Mutating a helical minibinder against a fimbrial adhesion protein

The target is a fimbrial-type adhesion domain-containing protein from Enterobacteriaceae.

Target sequence: MTKERLMKRLSRVASALMLLAAAGATAGPGASNVDIAITGEVIATASCTFSSSEPIRVEFGDVYINEIVGTAYRQAIPYQVNCKGDPDGKTVQMQVSGTAAGGDTSRLQTDASGLTIKIQNGSATLPLNRWIDFDSSSPPSLYAVLEKASGARFQDGQAFNATATLKVAYN

Starting binder sequence: SIEEVKMLIAMTEEELKKMQELYEKLYEEFEAAGGEGENAEEELEDLYDRADDIEALKRHIEKLREELRELENQ

Co-folded model of the target and the binder:
């Protein structure tokens, strides 16, 4: 529906559109791997622990750059945190700590310019480097979503990596 | 799960709406400026890139809807 409406508007500059369509034969992005290593860290009292000391790996496998839209590349971050002796609804805090791309805390920097990672708590964006409260009996469902800058271009087979630290603390 | 796929469809449809609205706004601004100047080629290429992203998003929604149908029929 909306494509037909947009196509009608673009046809009003048909000669310019034909030139851009020919120039739009840019090499499609090749398959790429994106790895995220997340290290868990407990700060302050040890009433919470992560189930593993090994980094959590979130692998996107082969990624086609022209398909990095919306939630097309969204992966669960399979952390497990156990909090001992907290039946009274005490809140602990968590933070995903990492380098914000261009200072934008909604975007985790990767080693590839123009490719960033959004961390989600459920469907909501979880800003980097900011403590949030959570219920230790119902920890947030965290997700990593690939995002690209408009017009981003990458080499075929280029590998992408990012790192972040998942912190849990009483503050 | 069925609930998760429904949530992803809703999230993706909202993003599609936002991208379409921004695209229309940018397209109207491009036309209002007459499509001239050294930035015109870059602005038109950006509009094409955004149109391609909109189409990719529609394909992703259709894929999610197919997944939902399979889950509901199993």
């Amino acid at each position: 529906m909306t494509k037909e409406r947009l196509m009608k508007r673009l046809s009003r500059v048909a000669s310019a559109l034909m030139l851009l369509a020919a120039a739009g034969a840019t090499a499609g992005p090749g398959a790429s791997n994106v790895d995220i290593a997340i290290t868990g860290e407990v700060i302050a009292t040890a009433s919470c622990t992560f189930s593993s000391s090994e980094p959590i790996r979130v692998e996107f496998g082969d990624v086609y750059i022209n398909e990095i839209v919306g939630t097309a590349y969204r992966q669960a971050i399979p952390y497990q945190v156990n909090c001992k002796g907290d039946p009274d609804g005490k809140t602990v805090q968590m933070q995903v700590s990492g380098t914000a791309a261009g200072g934008d805390t909604s975007r985790l920097q990767t080693d590839a310019s123009g490719l960033t990672i959004k961390i989600q708590n459920g469907s909501a964006t979880l800003p980097l480097n900011r403590w949030i409260d959570f219920d230790s009996s119902s920890p947030p469902s965290l997700y990593a979503v690939l995002e690209k800058a408009s017009g981003a271009r990458f080499q075929d087979g280029q590998a992408f990596n990012a790192t972040a630290t998942l912190k849990v603390a009483y503050n | 799960s069925i609930e998760e796929v429904k949530m992803l469809i809703a999230m993706t449809e909202e993003e599609l709406k936002k991208m379409q609205e921004l695209y229309e706004k940018l397209y109207e601004e491009f036309e209002a400026a007459g499509g001239e100047g050294e930035n015109a080629e870059e602005e038109l290429e950006d509009l094409y890139d955004r149109a391609d992203d909109i189409e990719a998003l529609k394909r992703h929604i259709e894929k999610l809807r197919e997944e939902l149908r399979e889950l509901e029929n199993q």

All structures and binding outcomes here are computed predictions, and none has been tested by experiment.

1. The first round makes E28D and E31K in binder helix 1, where neither glutamate has a stable contact with the target. Predicted affinity is essentially unchanged, so the starting design remains the parent sequence. The binder shifts, but neither new side chain engages the target, which probably explains why even a charge reversal is tolerated.

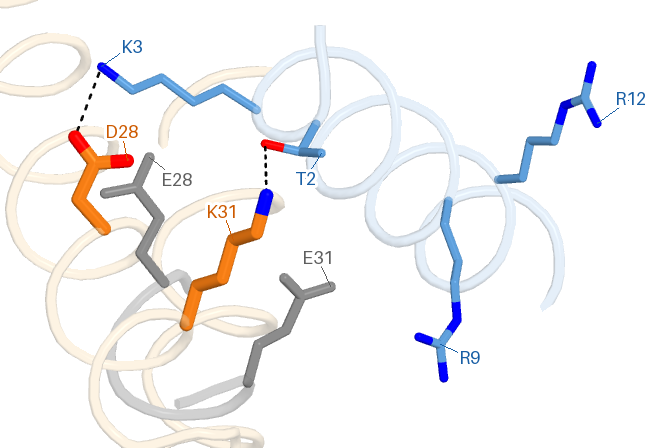
Binder mutations E28D and E31K, with old side chains in gray, new ones in orange, and target K3, R9 and R12 in blue. In every panel, a dashed line is a polar contact in that particular model; the text goes by what most predictions agree on, which may be fewer bonds.

2. E55L and L57Y alter helix 2, where E55 has no lasting partner and L57 rests against target V69. Predicted affinity decreases, and both are dropped. The variant cannot be placed reliably on the target. Tyrosine may be too bulky beside V69, although its effect cannot be separated from that of E55L.

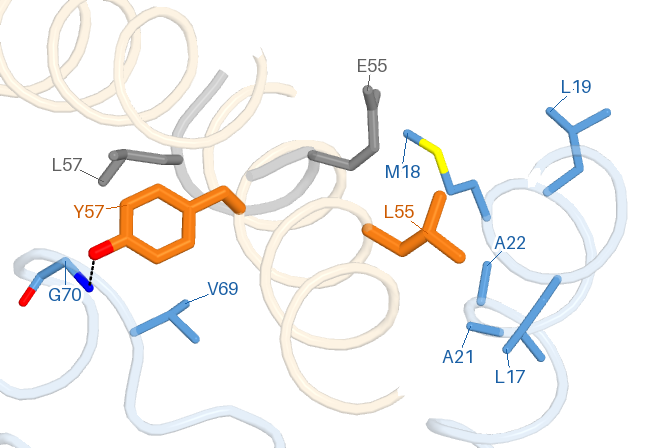
Binder mutations E55L and L57Y, with target M18, V69 and G70.

3. E28M replaces a free helix 1 glutamate, and E45I a helix 2 glutamate that grazes target R153. The variant is predicted to bind about as well as the parent sequence, which stays. The pose moves, and neither hydrophobic side chain finds a partner, so there is presumably little new burial.

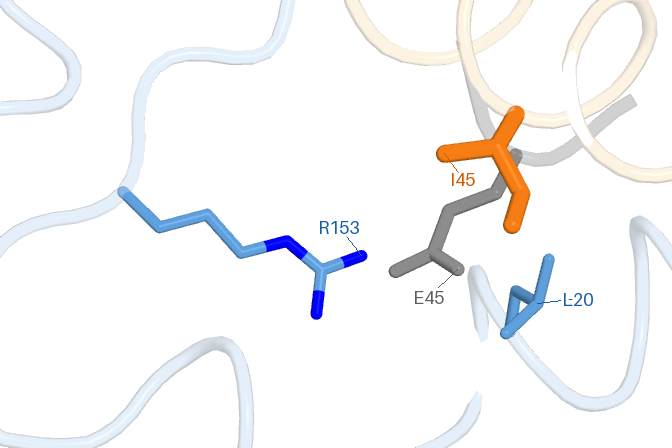
Binder mutation E45I, with target L20 and R153.

4. This round combines E31D, outside the interface, with Y48Q and D49E in helix 2. Binder Y48 lies against target L20, and D49 forms a salt bridge with target R153. Predicted affinity holds level, and nothing is kept. In a shifted pose, Q48 loses contact, while the longer E49 hydrogen-bonds to target S150 and the G151 backbone. These bonds may offset the lost interactions.

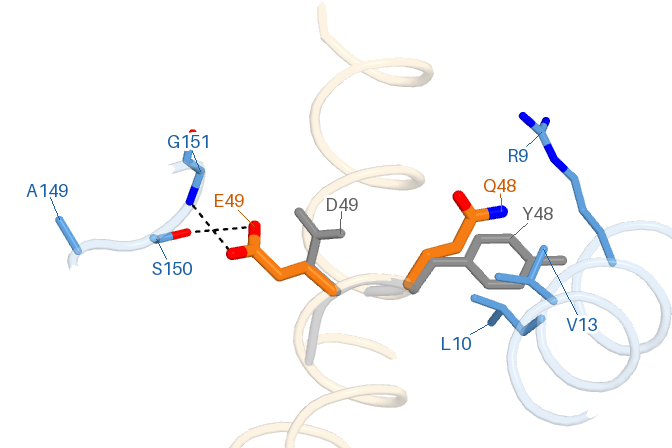
Binder mutations Y48Q and D49E, with target L10, S150 and G151 and the old binder overlaid on the new pose.

5. E15K reverses a helix 1 charge at the edge of target G70, and Y48I removes the ring that meets target L20. Predicted affinity is much lower, and the pair is discarded. No dependable pose emerges. Since glutamine is tolerated at 48, suspicion falls on K15 or on isoleucine's branching, which suits helices less well.

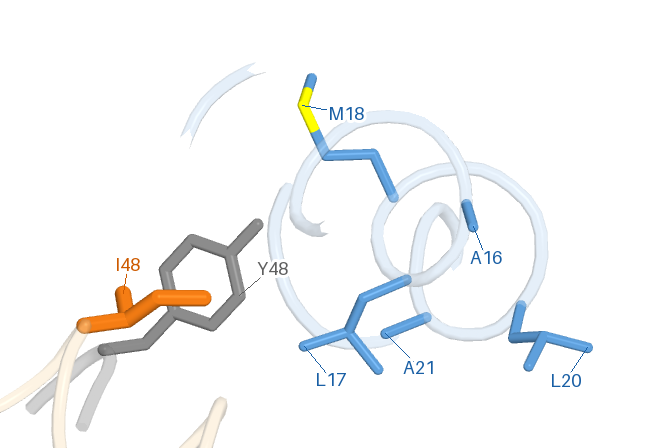
Binder mutation Y48I, with target L17 and L20.

6. Next come L57M and K63R in helix 2. L57 contacts target V69, while K63 has no regular partner. Predicted affinity increases, and this variant becomes the parent sequence. As the binder repositions, M57 reaches both V69 and G70 in the target loop, and R63 forms a salt bridge with target E67. Flexible methionine may follow the loop more closely, and arginine suits a carboxylate, so either could contribute.

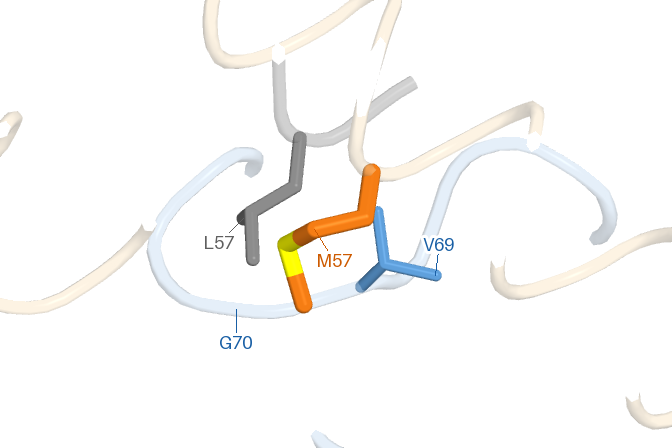
Binder mutation L57M, with target V69 and G70.

7. T12D, Q20N and F30Y all fall in helix 1. T12 brushes target T71, Q20 is unengaged, and F30 leans on target M7. The variant is predicted to bind much better, and all three mutations enter the parent sequence. In the adjusted pose, D12 sits against target G70 and T71, hydrogen-bonding to the side chain and backbone of T71, and binder D49 gains contact with target G151. Neither N20 nor Y30 holds a contact. D12 is a plausible contributor, since a short carboxylate can accept bonds from both a hydroxyl and a backbone amide, but it is not tested alone.

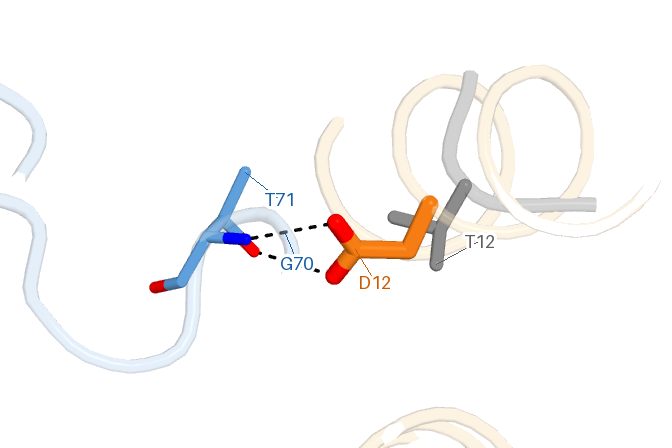
Binder mutation T12D, with target G70 and T71.

8. D12K replaces the aspartate bonded to target T71, while E13I in helix 1 and L44I in helix 2 change residues without target partners. Predicted affinity decreases sharply, so the parent sequence stands. The complex is too uncertain to assign contacts. Lysine cannot accept hydrogen bonds as aspartate does, a likely cause, though the isoleucines may also matter.

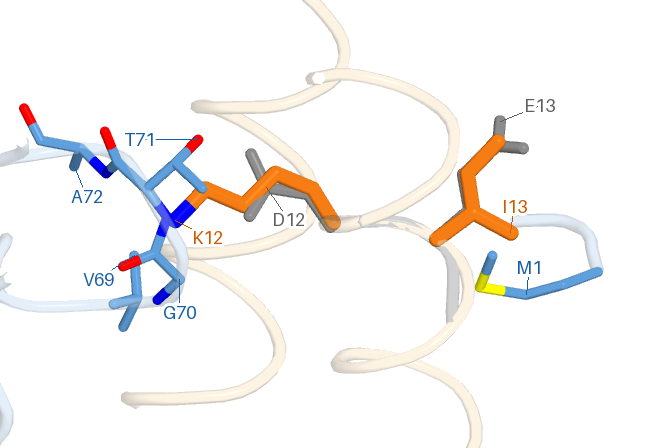
Binder mutations D12K and E13I, overlaid on the earlier pose, with target G70, T71 and A72.

9. D12F changes the same aspartate, and D53N neutralizes a helix 2 residue that touches target V69 and pairs with target K148. Together they are expected to reduce affinity greatly, and neither is retained. No trustworthy binding mode is found. Phenylalanine cannot supply the bonds to T71, and asparagine cannot form a salt bridge, so both losses are candidates.

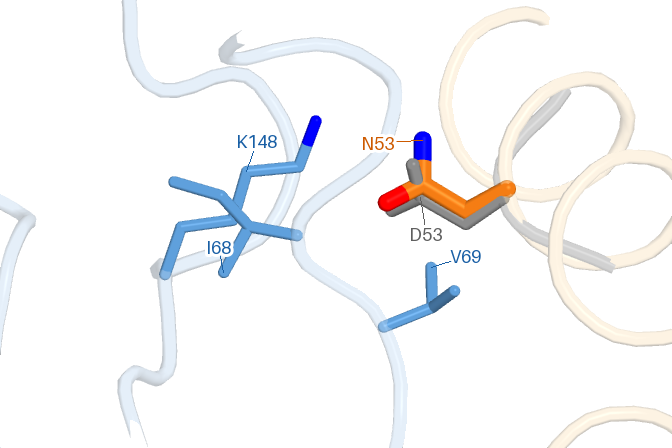
Binder mutation D53N, overlaid on the earlier pose, with target V69 and K148.

10. Helix 2 receives L44Y, D46S and D53E. L44 is free, D46 hydrogen-bonds to target S150, and D53 meets target V69 and K148. Predicted affinity is about the same, leaving the parent sequence in place. The pose shifts, with Y44 and S46 out of contact. E53 leaves V69 but keeps the salt bridge and bonds to target S150 and the G151 backbone, perhaps compensating for the loss of D46.

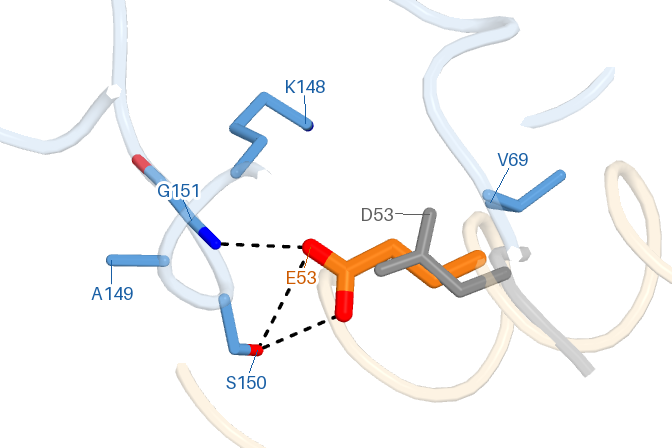
Binder mutation D53E, with target K148, S150 and G151.

11. Y27I in helix 1 and K58Y in helix 2 change residues that are currently unengaged. With them comes H60I, removing a helix 2 histidine that hydrogen-bonds to target T71 and the A72 backbone. The variant is predicted to bind worse and is set aside. The binder moves, and I60 touches only A72. Reduced contact with this loop may explain the decline, though the other mutations could share in it.

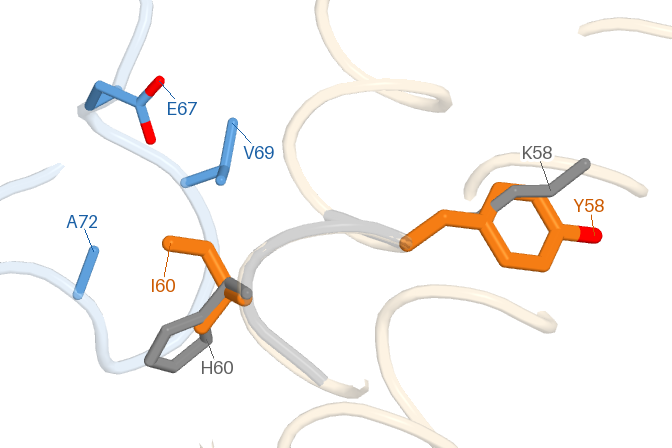
Binder mutations H60I and K58Y, with target E67, V69 and A72 and the old binder overlaid on the new pose.

12. H60L replaces that same partner of target T71 and A72, alongside E28V and D52L at noncontacting positions in helices 1 and 2. Predicted affinity scarcely changes, and the parent sequence is retained. In the altered pose, L60 lies along target V69, G70, T71 and A72, while binder D12 loses contact with G70. Leucine's broad packing may make up for the missing hydrogen bonds where isoleucine's narrower contact does not.

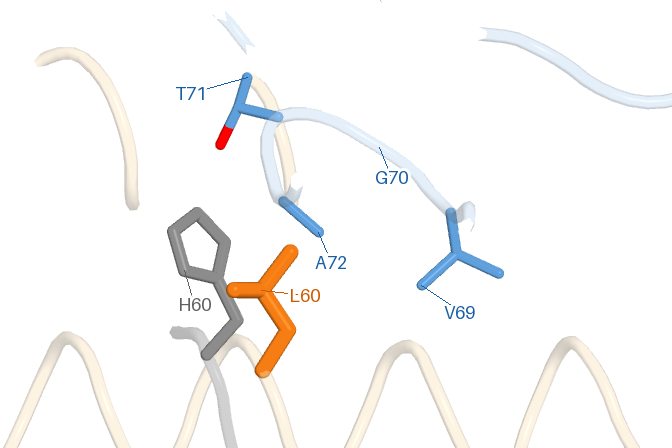
Binder mutation H60L, with target V69, G70, T71 and A72.

13. R50E, D52N and M57Y lie in helix 2. R50 rests on target S150, D52 has no partner, and M57 covers target V69 and G70. Predicted affinity is far lower, and none is carried forward. Y57 keeps both contacts and even bonds to the G70 backbone, but the pose shifts and binder D53 loses target V69. The ring may displace the helix, consistent with round 2, or the charge reversal at 50 may be costly.

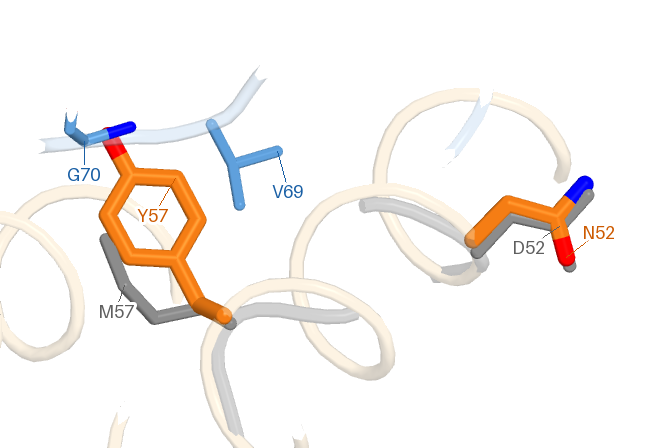
Binder mutations M57Y and D52N, with target V69 and G70 and the old binder overlaid on the new pose.

14. L16M and E24M change helix 1 residues outside the interface, while D53S shortens the partner of target V69 and K148. Predicted affinity is comparable, so the parent sequence stays. Neither methionine engages, and S53 only skims V69, without a salt bridge. As the binder shifts, its D49 trades packing against target G151 for a backbone hydrogen bond. The K148 bridge thus appears dispensable, which points toward D12F in round 9.

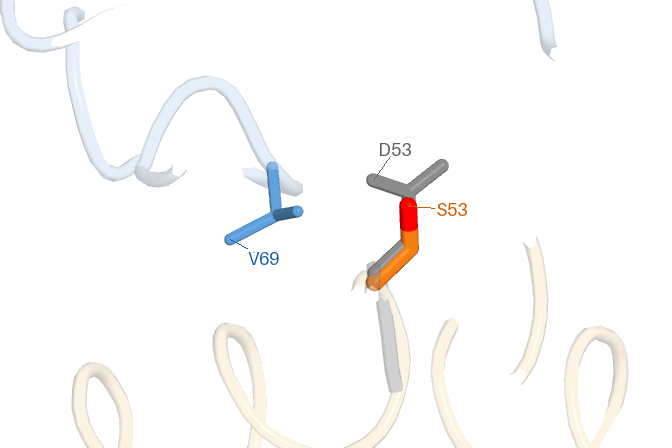
Binder mutation D53S, with target V69 and the old binder overlaid on the new pose.

15. E31I alters a free helix 1 position, and Y48E replaces a tyrosine that now lies against helical target residue L17. Little change in affinity is expected, and neither mutation is adopted. The pose moves, and neither new residue holds a contact. As in round 4, the ring at 48 seems to contribute little.

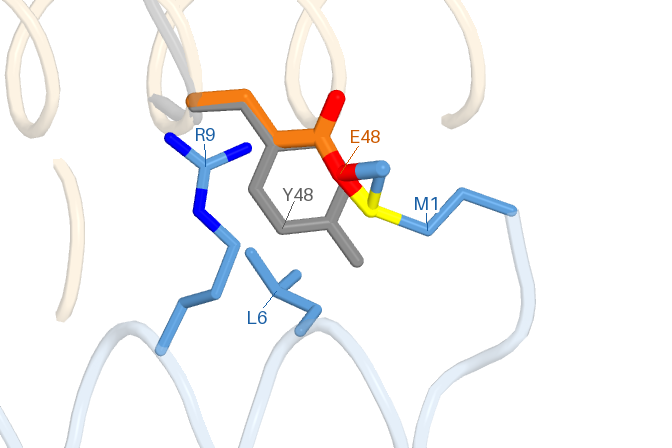
Binder mutation Y48E, with target M1, L6 and R9 and the old binder overlaid on the new pose.

The best design comes from round 7. It carries T12D, Q20N, F30Y, L57M and K63R, has a confidently modelled interface, and is predicted to bind far better than the starting design.

Final binder sequence: SIEEVKMLIAMDEEELKKMNELYEKLYEEYEAAGGEGENAEEELEDLYDRADDIEAMKRHIERLREELRELENQ

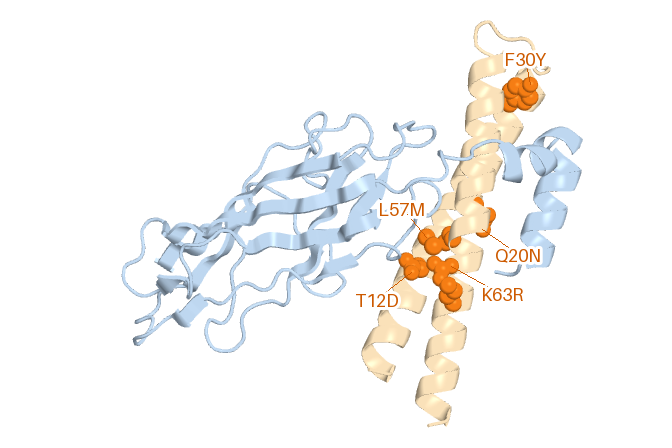
The final complex, with the target pale blue, the binder pale orange, and side chains that differ from the start as orange spheres.

The predictions favor a binder that holds the target loop from V69 to A72 with both helices. Because mutations come in groups, the preference at each position is an inference. Binder position 12 appears to want a short hydrogen-bond acceptor such as aspartate facing target T71. Position 57 suits a flexible hydrophobic side chain such as methionine over target V69 and G70. Position 60 suits histidine, with leucine tolerated.

Around this core, binder E45 and D49 pair with target R153, D53 with target K148, and R59 with target E67; the R63 bridge does not persist in the final model. Binder positions 46, 48, 49 and 53 accept some polar replacements, and changes at 28 and 31 bring no predicted gain. The predictions argue against lysine or phenylalanine at 12, tyrosine at 57 and isoleucine at 60, and suggest caution with E15K, Y48I and R50E.